# Redesigning a nanobody against ribosomal protein bS16

An arginine sits on a strand among aromatic side chains in our target, small ribosomal subunit protein bS16 from a Deltaproteobacteria bacterium. A nanobody covers this patch and the neighbouring loops and helices. Every structure and binding outcome here is predicted by computer, not measured.

Target: MAVMIRFARAGTKKKPFFHVVAADKEACRDGKYLERLGTYNPKLKVEERFKVDMDATQAWIKKGAKVSETVGHLLKAASKSK

Starting nanobody: QVQLQESGGGLVQPGGSLRLSCTASESFLIIFRMGWYRQISGKERELVARIFFFNDSTDYSDSVKGRFTITRDNTKNTVYLQMNSLKRGDTAVYYCNAIDLGGYGEENIWGQGTQVTVSS

A model of the two together, with the target as the first chain:
């Protein structure tokens, strides 16, 4: 099973909001998620926008999950602020 | 879907300046990053400058550091590329680029390109 860590759309057009998920790469964008890992809310302050279970996320990466470009940048930024 | 409108290209002498503009059709809340790439004739498209909206961090290629500056105006949904001290080697088609989160799947969106020519 090829796994991708990516955004999944939530919220409305006027109030955009995103889940961060581990999902099968072959699944539809609205298909089953394997695990919900966090959230991204672009309307919040910079330090509050991205919230993720880093331990769970790293566990998926260790198992070979690929990370989308956008989530990858956010994970890198979050690790620096620790 | 996000659409990009570029402007500001043209002909300029070496040592001159230009400012490129790129206006997005949607709010920066659903855009992850915007930037500029260029294609020098006979070469592959290369990064010039980009800005990430989640924290305002910026990247510049080494060839333009100190000469080019990327900025944004949230009220106009516009990013600017100020290009100073232009050299003949900066002659290229400049493309605005965005990663759009408002559509499906984190889409790369490209503008149509604007020609910048540095010649005496």
């Amino acid at each position: 099973m090829a796994v991708m860590i990516r955004f999944a759309r939530a919220g409305t057009k006027k109030k955009p909001f995103f889940h961060v998920v581990a999902a099968d790469k072959e699944a539809c964008r609205d298909g089953k998620y394997l695990e919900r890992l966090g959230t991204y809310n672009p309307k919040l302050k910079v330090e509050e926008r991205f919230k993720v279970d880093m331990d769970a996320t790293q566990a998926w990466i260790k198992k070979g999950a690929k990370v989308s470009e956008t989530v990858g940048h956010l994970l890198k930024a979050a690790s620096k602020s620790k | 879907q996000v659409q990009l409108q570029e402007s500001g290209g043209g002909l300029v002498q070496p040592g001159g300046s230009l400012r490129l503009s790129c206006t997005a059709s949607e709010s920066f809340l659903i855009i992850f990053r915007m930037g500029w790439y260029r294609q020098i004739s006979g070469k592959e498209r290369e990064l010039v400058a980009r800005i990430f909206f989640f924290n305002d961090s910026t990247d510049y290629s080494d060839s333009v550091k100190g000469r080019f500056t990327i900025t944004r105006d949230n009220t106009k949904n516009t990013v600017y590329l100020q290009m100073n001290s232009l050299k003949r080697g900066d002659t290229a088609v400049y493309y605005c680029n965005a990663i759009d989160l408002g559509g499906y799947g984190e889409e790369n969106i490209w503008g149509q390109g604007t020609q910048v020519t540095v010649s005496s």

Numbering is sequential along each chain, without an antibody scheme. Each round mutates the best design so far and is compared with it.

## Round 1: L29D/E106D

Binder L29 rests on target P16, P42 and K43, while binder E106 hydrogen-bonds to target S68 and T70. What do aspartates do here?

The ranking hardly moves, and the starting design stays. D29 adds a salt bridge to target K43. D106 bonds to target T70 and the E69 backbone but lies near E69's negative charge, so gains and costs may cancel.

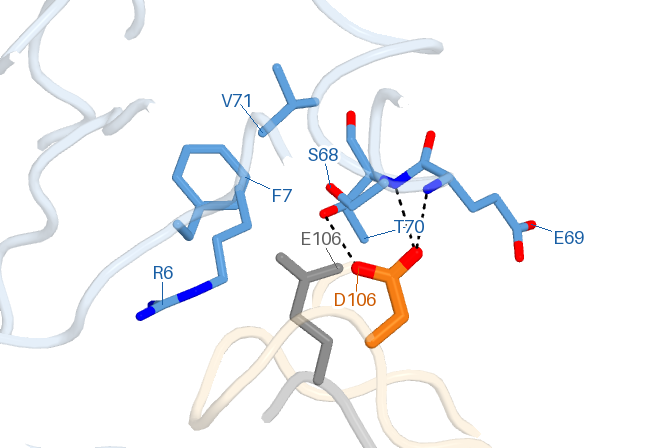
E106D near target S68, E69 and T70, with the old side chain gray, the new one orange and target residues blue. Throughout, dashed lines are the polar contacts of just the one model drawn; the text follows the consensus of the predictions, so the two can differ.

## Round 2: L29D/I30F/G103Q

Besides L29, this changes binder I30, which touches target P16, and G103, which has no steady contact. How does the trio fare?

It is expected to be a stronger binder and is carried forward. D29 again pairs with target K43, F30 spreads across target R9, K13, P16 and F18, and Q103 reaches target R6 and R9. Broader coverage probably helps, though no mutation is isolated.

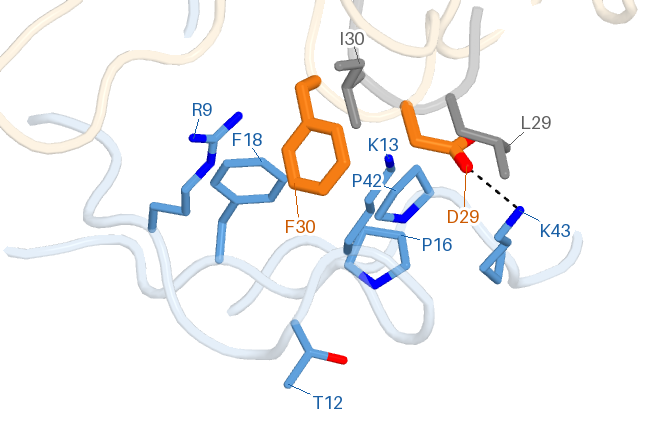
L29D and I30F near target R9, K13, P16, F18 and K43.

## Round 3: F30D/F32Y/E106T

Binder F30 covers target R9 and P16, F32 meets target T70, H73 and L74, and E106 bonds to target S68 and T70. What if all three change?

The design ranks far lower and is dropped. No reliable pose emerges, so the contacts cannot identify a cause.

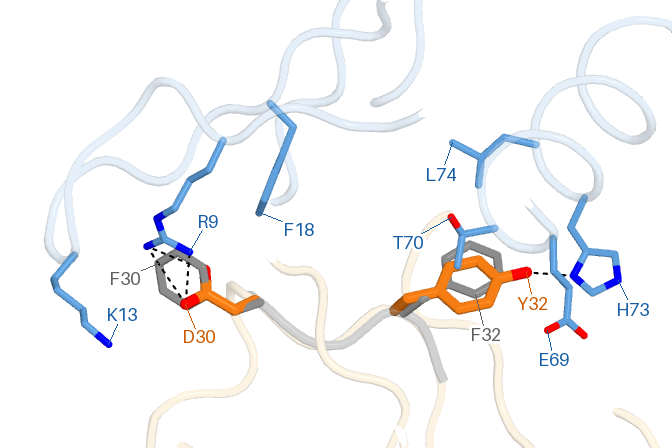
F32Y and F30D near target R9, F18, H73 and L74.

## Round 4: D29M/Y104D

Binder D29 pairs with target K43, and binder Y104 lies against target R29. What follows from moving the acid to 104?

The modelled interaction gets weaker. M29 cannot form the salt bridge, and D104 only grazes target R29, so the relocated charge apparently fails to compensate.

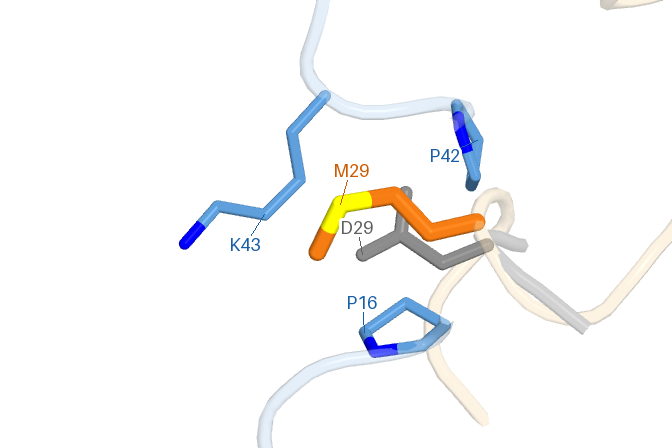
D29M near target P16, P42 and K43.

## Round 5: D29L/F52R/Q103Y

Binder D29 holds target K43, F52 touches target H73, and Q103 contacts target R6 and R9. How do these replacements compare?

They come out far behind in the prediction, with no trustworthy pose. Lost charge pairing or added bulk could be responsible.

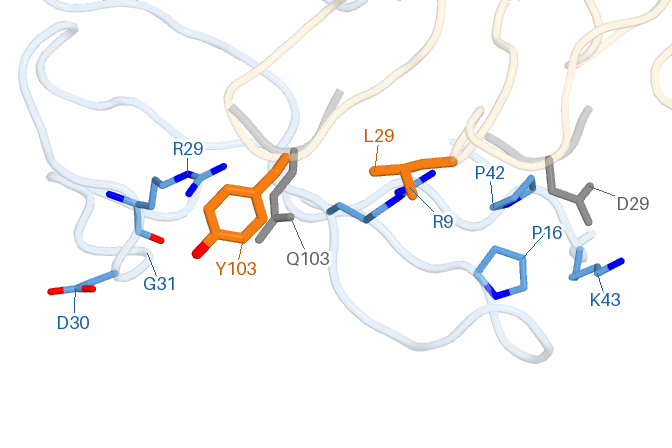
D29L and Q103Y, laid onto the earlier design's pose, near target R9, P16, R29 and K43.

## Round 6: E26P/Y104H

Binder E26 forms a salt bridge with target R9, and Y104 leans on target R29. What do proline and histidine bring?

The pair is expected to hurt. P26 has no steady contact, H104 merely brushes target R9, and the binder shifts, pulling D29 off its loop contacts. The replaced residues may have helped orient it.

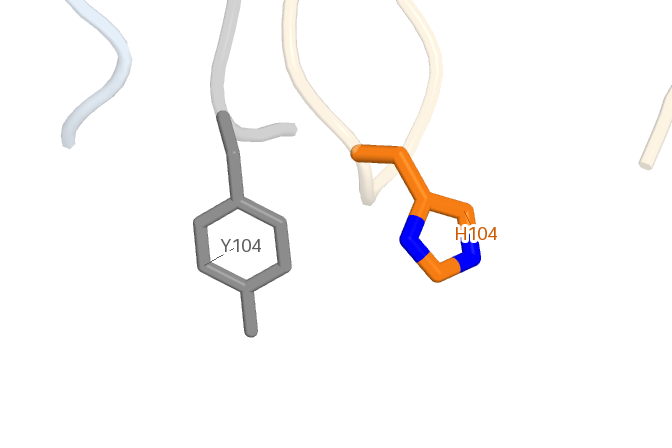
Y104H, with the old binder laid onto the new pose and no target residue close enough to draw.

## Round 7: F52R/F54Y

In CDR2, binder F52 touches target H73, and F54 meets target Y40, H73 and L74. What does added polarity do?

This variant ranks lower. R52 scarcely reaches target H73, while Y54 keeps target L74 and a backbone bond to target R49. Another positive charge may suit this basic target poorly.

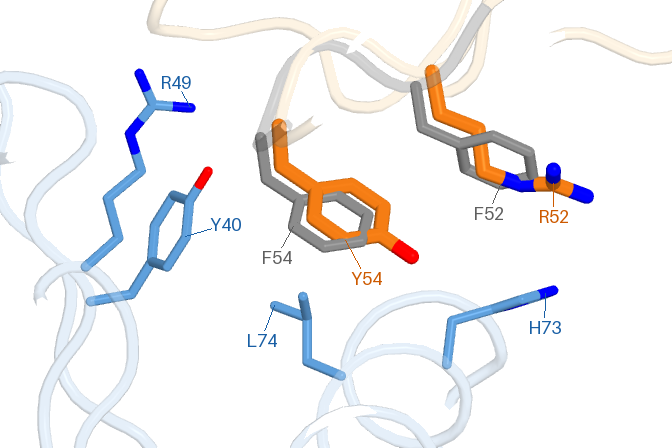
F54Y and F52R near target Y40, R49, H73 and L74.

## Round 8: F32L/E106W

Binder F32 and E106 both contact target T70. What happens when one shrinks and the other grows?

The result is expected to be a much weaker binder, and no dependable pose appears. Tryptophan may crowd this polar spot, but F32L could equally be responsible.

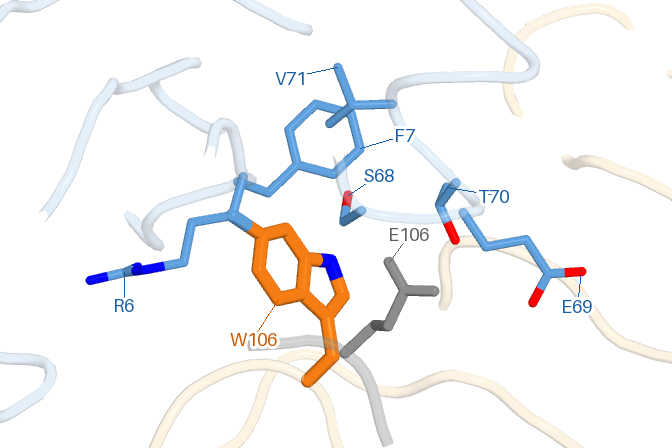
E106W near target R6, S68, E69 and T70.

## Round 9: I99L/E106D

Binder I99 only grazes target E69 and T70, while E106 bonds there, close to E69's like charge. Do conservative changes matter?

The modelled interaction gets stronger, making this the best design so far. L99 settles against both residues, and D106 bonds to their backbone without the charge conflict. Binder L101 also gains a backbone bond to target R9. Since E106D brought no net gain in round 1, context probably matters.

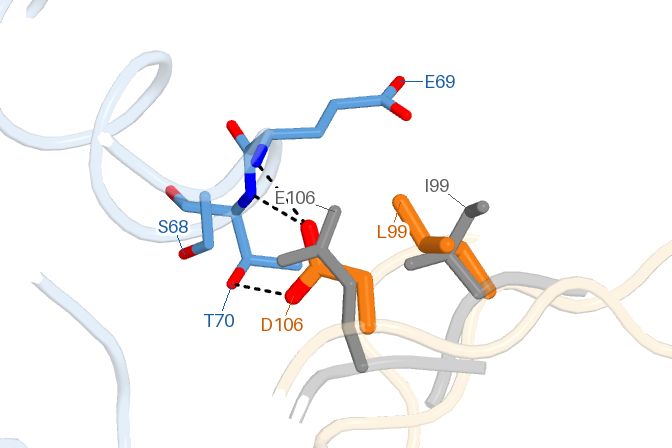
E106D and I99L near target S68, E69 and T70.

## Round 10: D29V/Y104Q/D106Q

Binder D29, Y104 and D106 engage target K43, R29 and T70, respectively. What do these neutral replacements do?

They rank far lower. V29 touches only target P16, Q104 has no steady partner, and Q106 rests on target S68. Losing the salt bridge and hydrogen bonds together plausibly contributes.

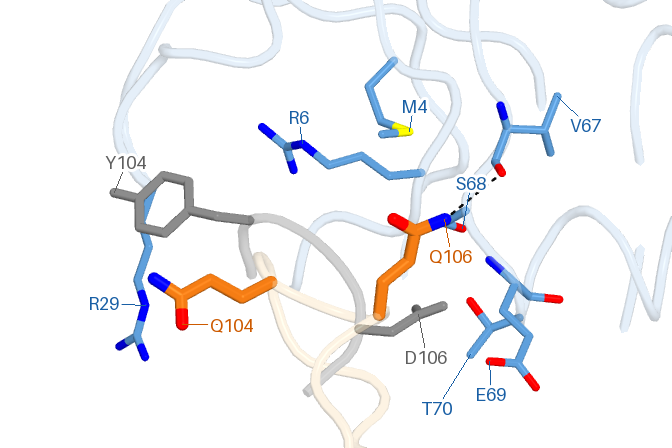
D106Q and Y104Q near target R29, S68, E69 and T70.

## Round 11: F52S/F54Y

Binder F52 touches target H73, and F54 meets target Y40, R49 and L74. How does serine fare alongside tyrosine?

The prediction is about level, so the round 9 design stays. S52 loses contact, while Y54 keeps its backbone bond to target R49. The ring at 52 seems dispensable, which points to arginine in round 7, although the backgrounds differ.

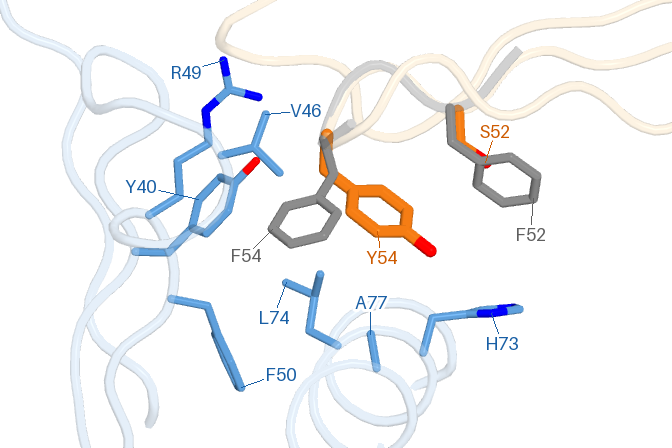
F54Y and F52S near target Y40, R49, H73 and L74.

## Round 12: F54E/L99A/G105P

Binder F54 bonds to target R49, L99 rests on target E69 and T70, and G105 skims target R6. What does this combination do?

It comes out behind in the prediction. In a shifted pose, E54 bonds to target H73 instead, A99 barely reaches target T70, and P105 meets target F7 and F18. Binder D29 loses its loop contacts, which may outweigh the gains.

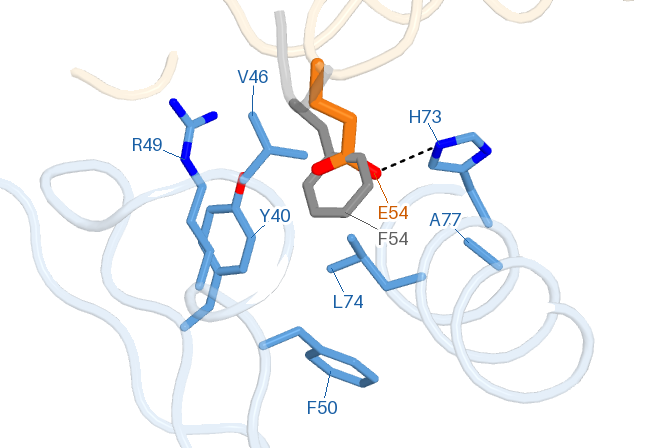
F54E near target V46, R49 and H73.

## Round 13: F30L/F32Y/Y104G

Binder F30 covers target R9, K13, P16 and F18, F32 meets target T70, H73 and L74, and Y104 touches target R29. How much do these particular rings matter?

The changes are expected to hurt. Y32 adds a hydrogen bond to target H73, but L30 loses target K13 and G104 leaves target R29. Reduced packing is a plausible cause.

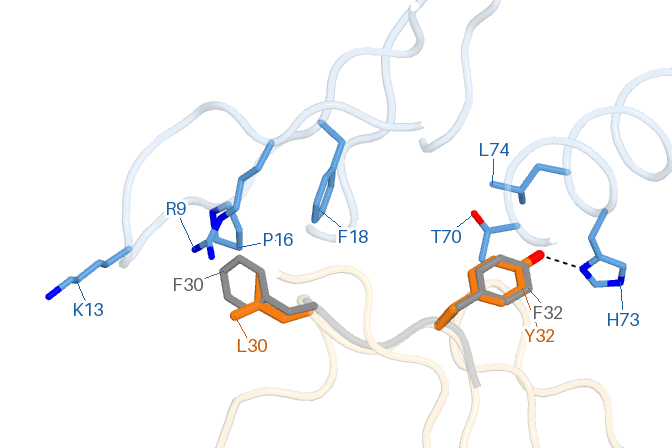
F30L and F32Y near target K13, P16, H73 and L74.

## Round 14: D29L/Q103G/D106E

Binder D29 pairs with target K43, Q103 now only skims target R6, A8 and R9, and D106 bonds to target E69 and T70. What if they revert?

The modelled interaction gets weaker. L29 keeps the packing without the salt bridge, G103 has no steady contact, and E106 bonds to target S68 and T70. Binder L101 loses its bond to target R9, suggesting that the effects spread along CDR3.

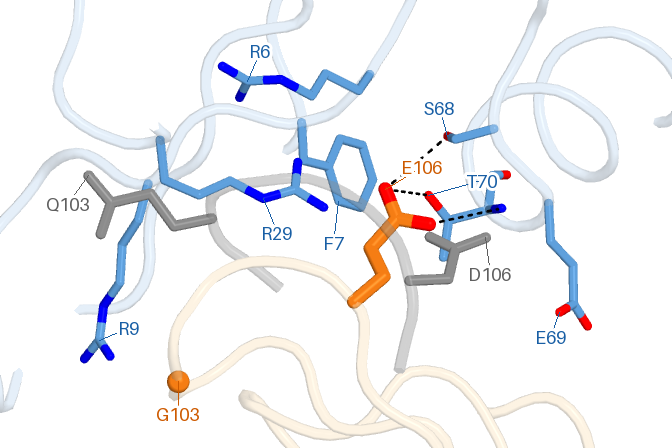
D106E and Q103G near target R6, R9, S68 and T70.

## Round 15: N55L/Y104R

Binder N55 brushes target V46 and R49, while Y104 lies on target R29. What do leucine and arginine offer?

The design ranks lower. L55 reaches target L74, but R104 finds no steady partner, possibly repelled by target R29. Binder F54 moves to new contacts and loses its bond to target R49, while binder D29 leaves target K43.

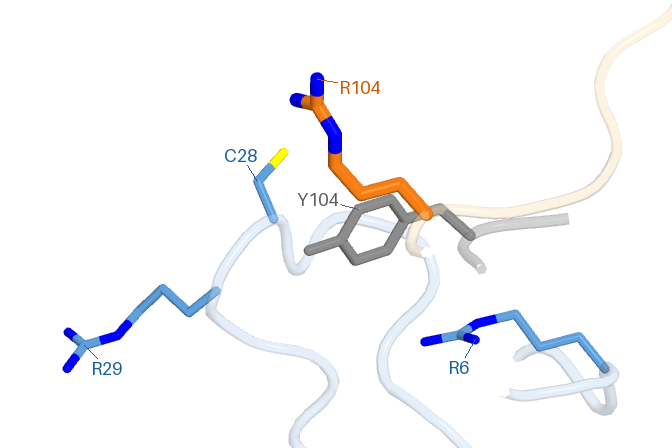
Y104R near target R6, C28 and R29.

## Round 16: D29Q/L101V

Binder D29 pairs with target K43, and L101 nestles among target F7, F18, Y40 and T70, bonding to R9 through its backbone. What do an amide and a shorter side chain do?

They are expected to give a much weaker binder. Q29 leaves target K43, and V101 loses target Y40 and the R9 bond. Valine may underfill this patch, though the lost charge could matter as much.

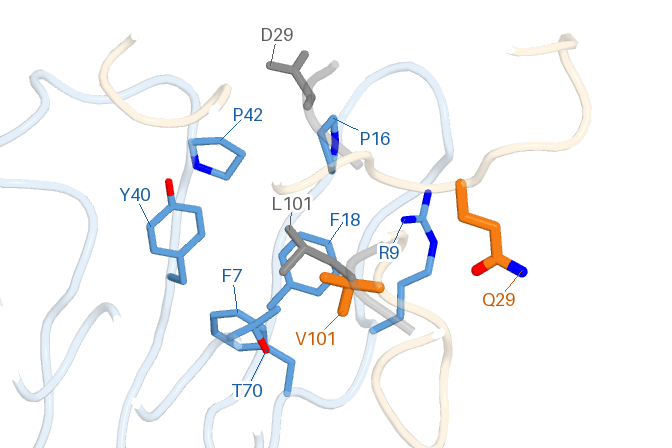
L101V and D29Q near target F7, R9, F18 and Y40.

## Round 17: F54S/D100E

Binder F54 meets target Y40, R49 and L74, while D100 forms a salt bridge with target R9. What follows from trimming one and lengthening the other?

The pair comes out ahead in the prediction and is kept. S54 sheds the packing but retains the backbone bond to target R49, and E100 preserves the salt bridge. The contacts do not explain the gain.

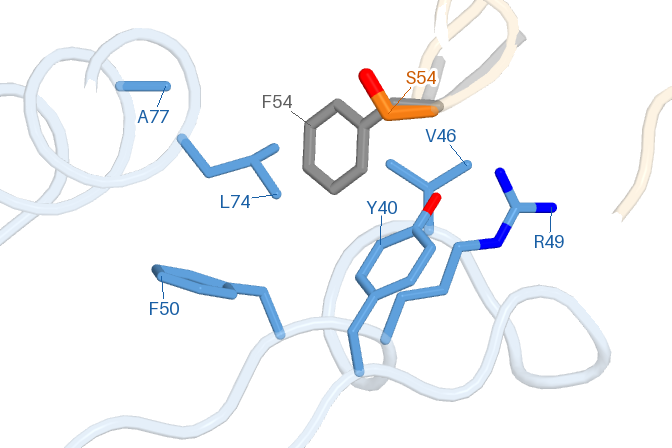
F54S near target Y40, R49 and L74.

## Round 18: F32L/D106E

Binder F32 spans target T70, H73 and L74, and D106 bonds to the backbone of target E69 and T70. How do leucine and glutamate compare?

They rank far lower and are discarded. L32 meets target F7 and T70 but loses H73 and L74, while E106 gives up the backbone bonds. Binder D29 also leaves target K43, suggesting a wider disturbance.

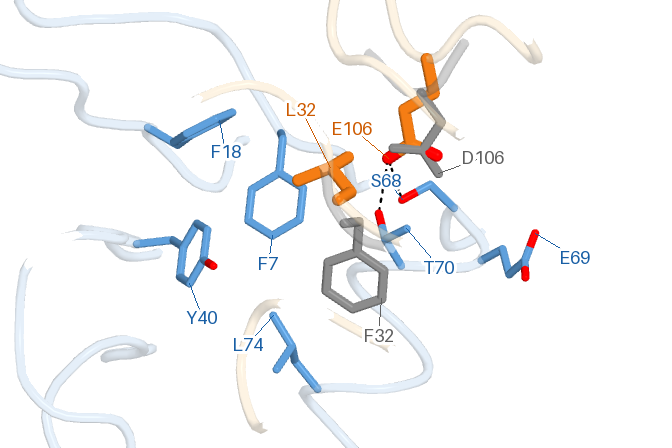
D106E and F32L near target F7, S68, T70 and L74.

## What the predictions favor

The best design comes from round 17 and carries L29D/I30F/F54S/I99L/D100E/G103Q/E106D. It ranks far above the start, with a moderately confident predicted interface.

Final nanobody: QVQLQESGGGLVQPGGSLRLSCTASESFDFIFRMGWYRQISGKERELVARIFFSNDSTDYSDSVKGRFTITRDNTKNTVYLQMNSLKRGDTAVYYCNALELGQYGDENIWGQGTQVTVSS

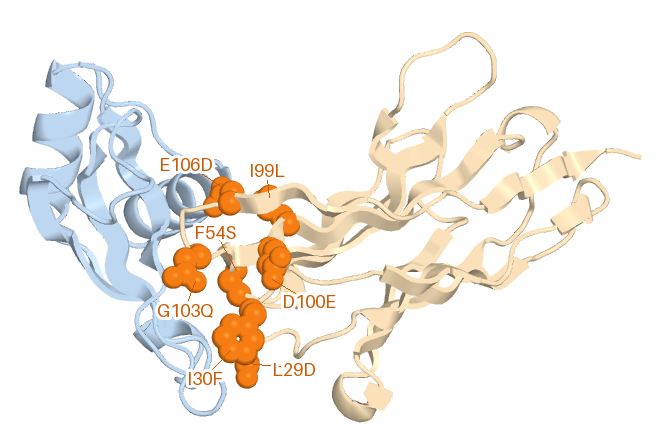
The final complex, with the target pale blue, the binder pale orange and side chains that differ from the start as orange spheres.

Because mutations always came in groups, individual preferences are inferences. The predictions favor acids facing the target's basic residues: binder D29 at K43 and binder E100 at R9. They also favor phenylalanine at binder 30, over target R9, K13 and P16, and at 32, against the target helix bearing T70, H73 and L74.

Binder L101 fills the patch of target F7, F18 and Y40. Target E69 and T70 suit leucine at binder 99 and a short hydrogen-bonding aspartate at 106, with binder R33 countering E69's charge. In CDR2, backbone bonds to target R49 seem more important than the rings at 52 and 54, either of which can give way to serine in the combinations tried.

The predictions argue against neutralizing binder 29, shrinking 30, 32 or 101, putting arginine at 52, or replacing Y104, although that tyrosine is not among the final design's main contacts.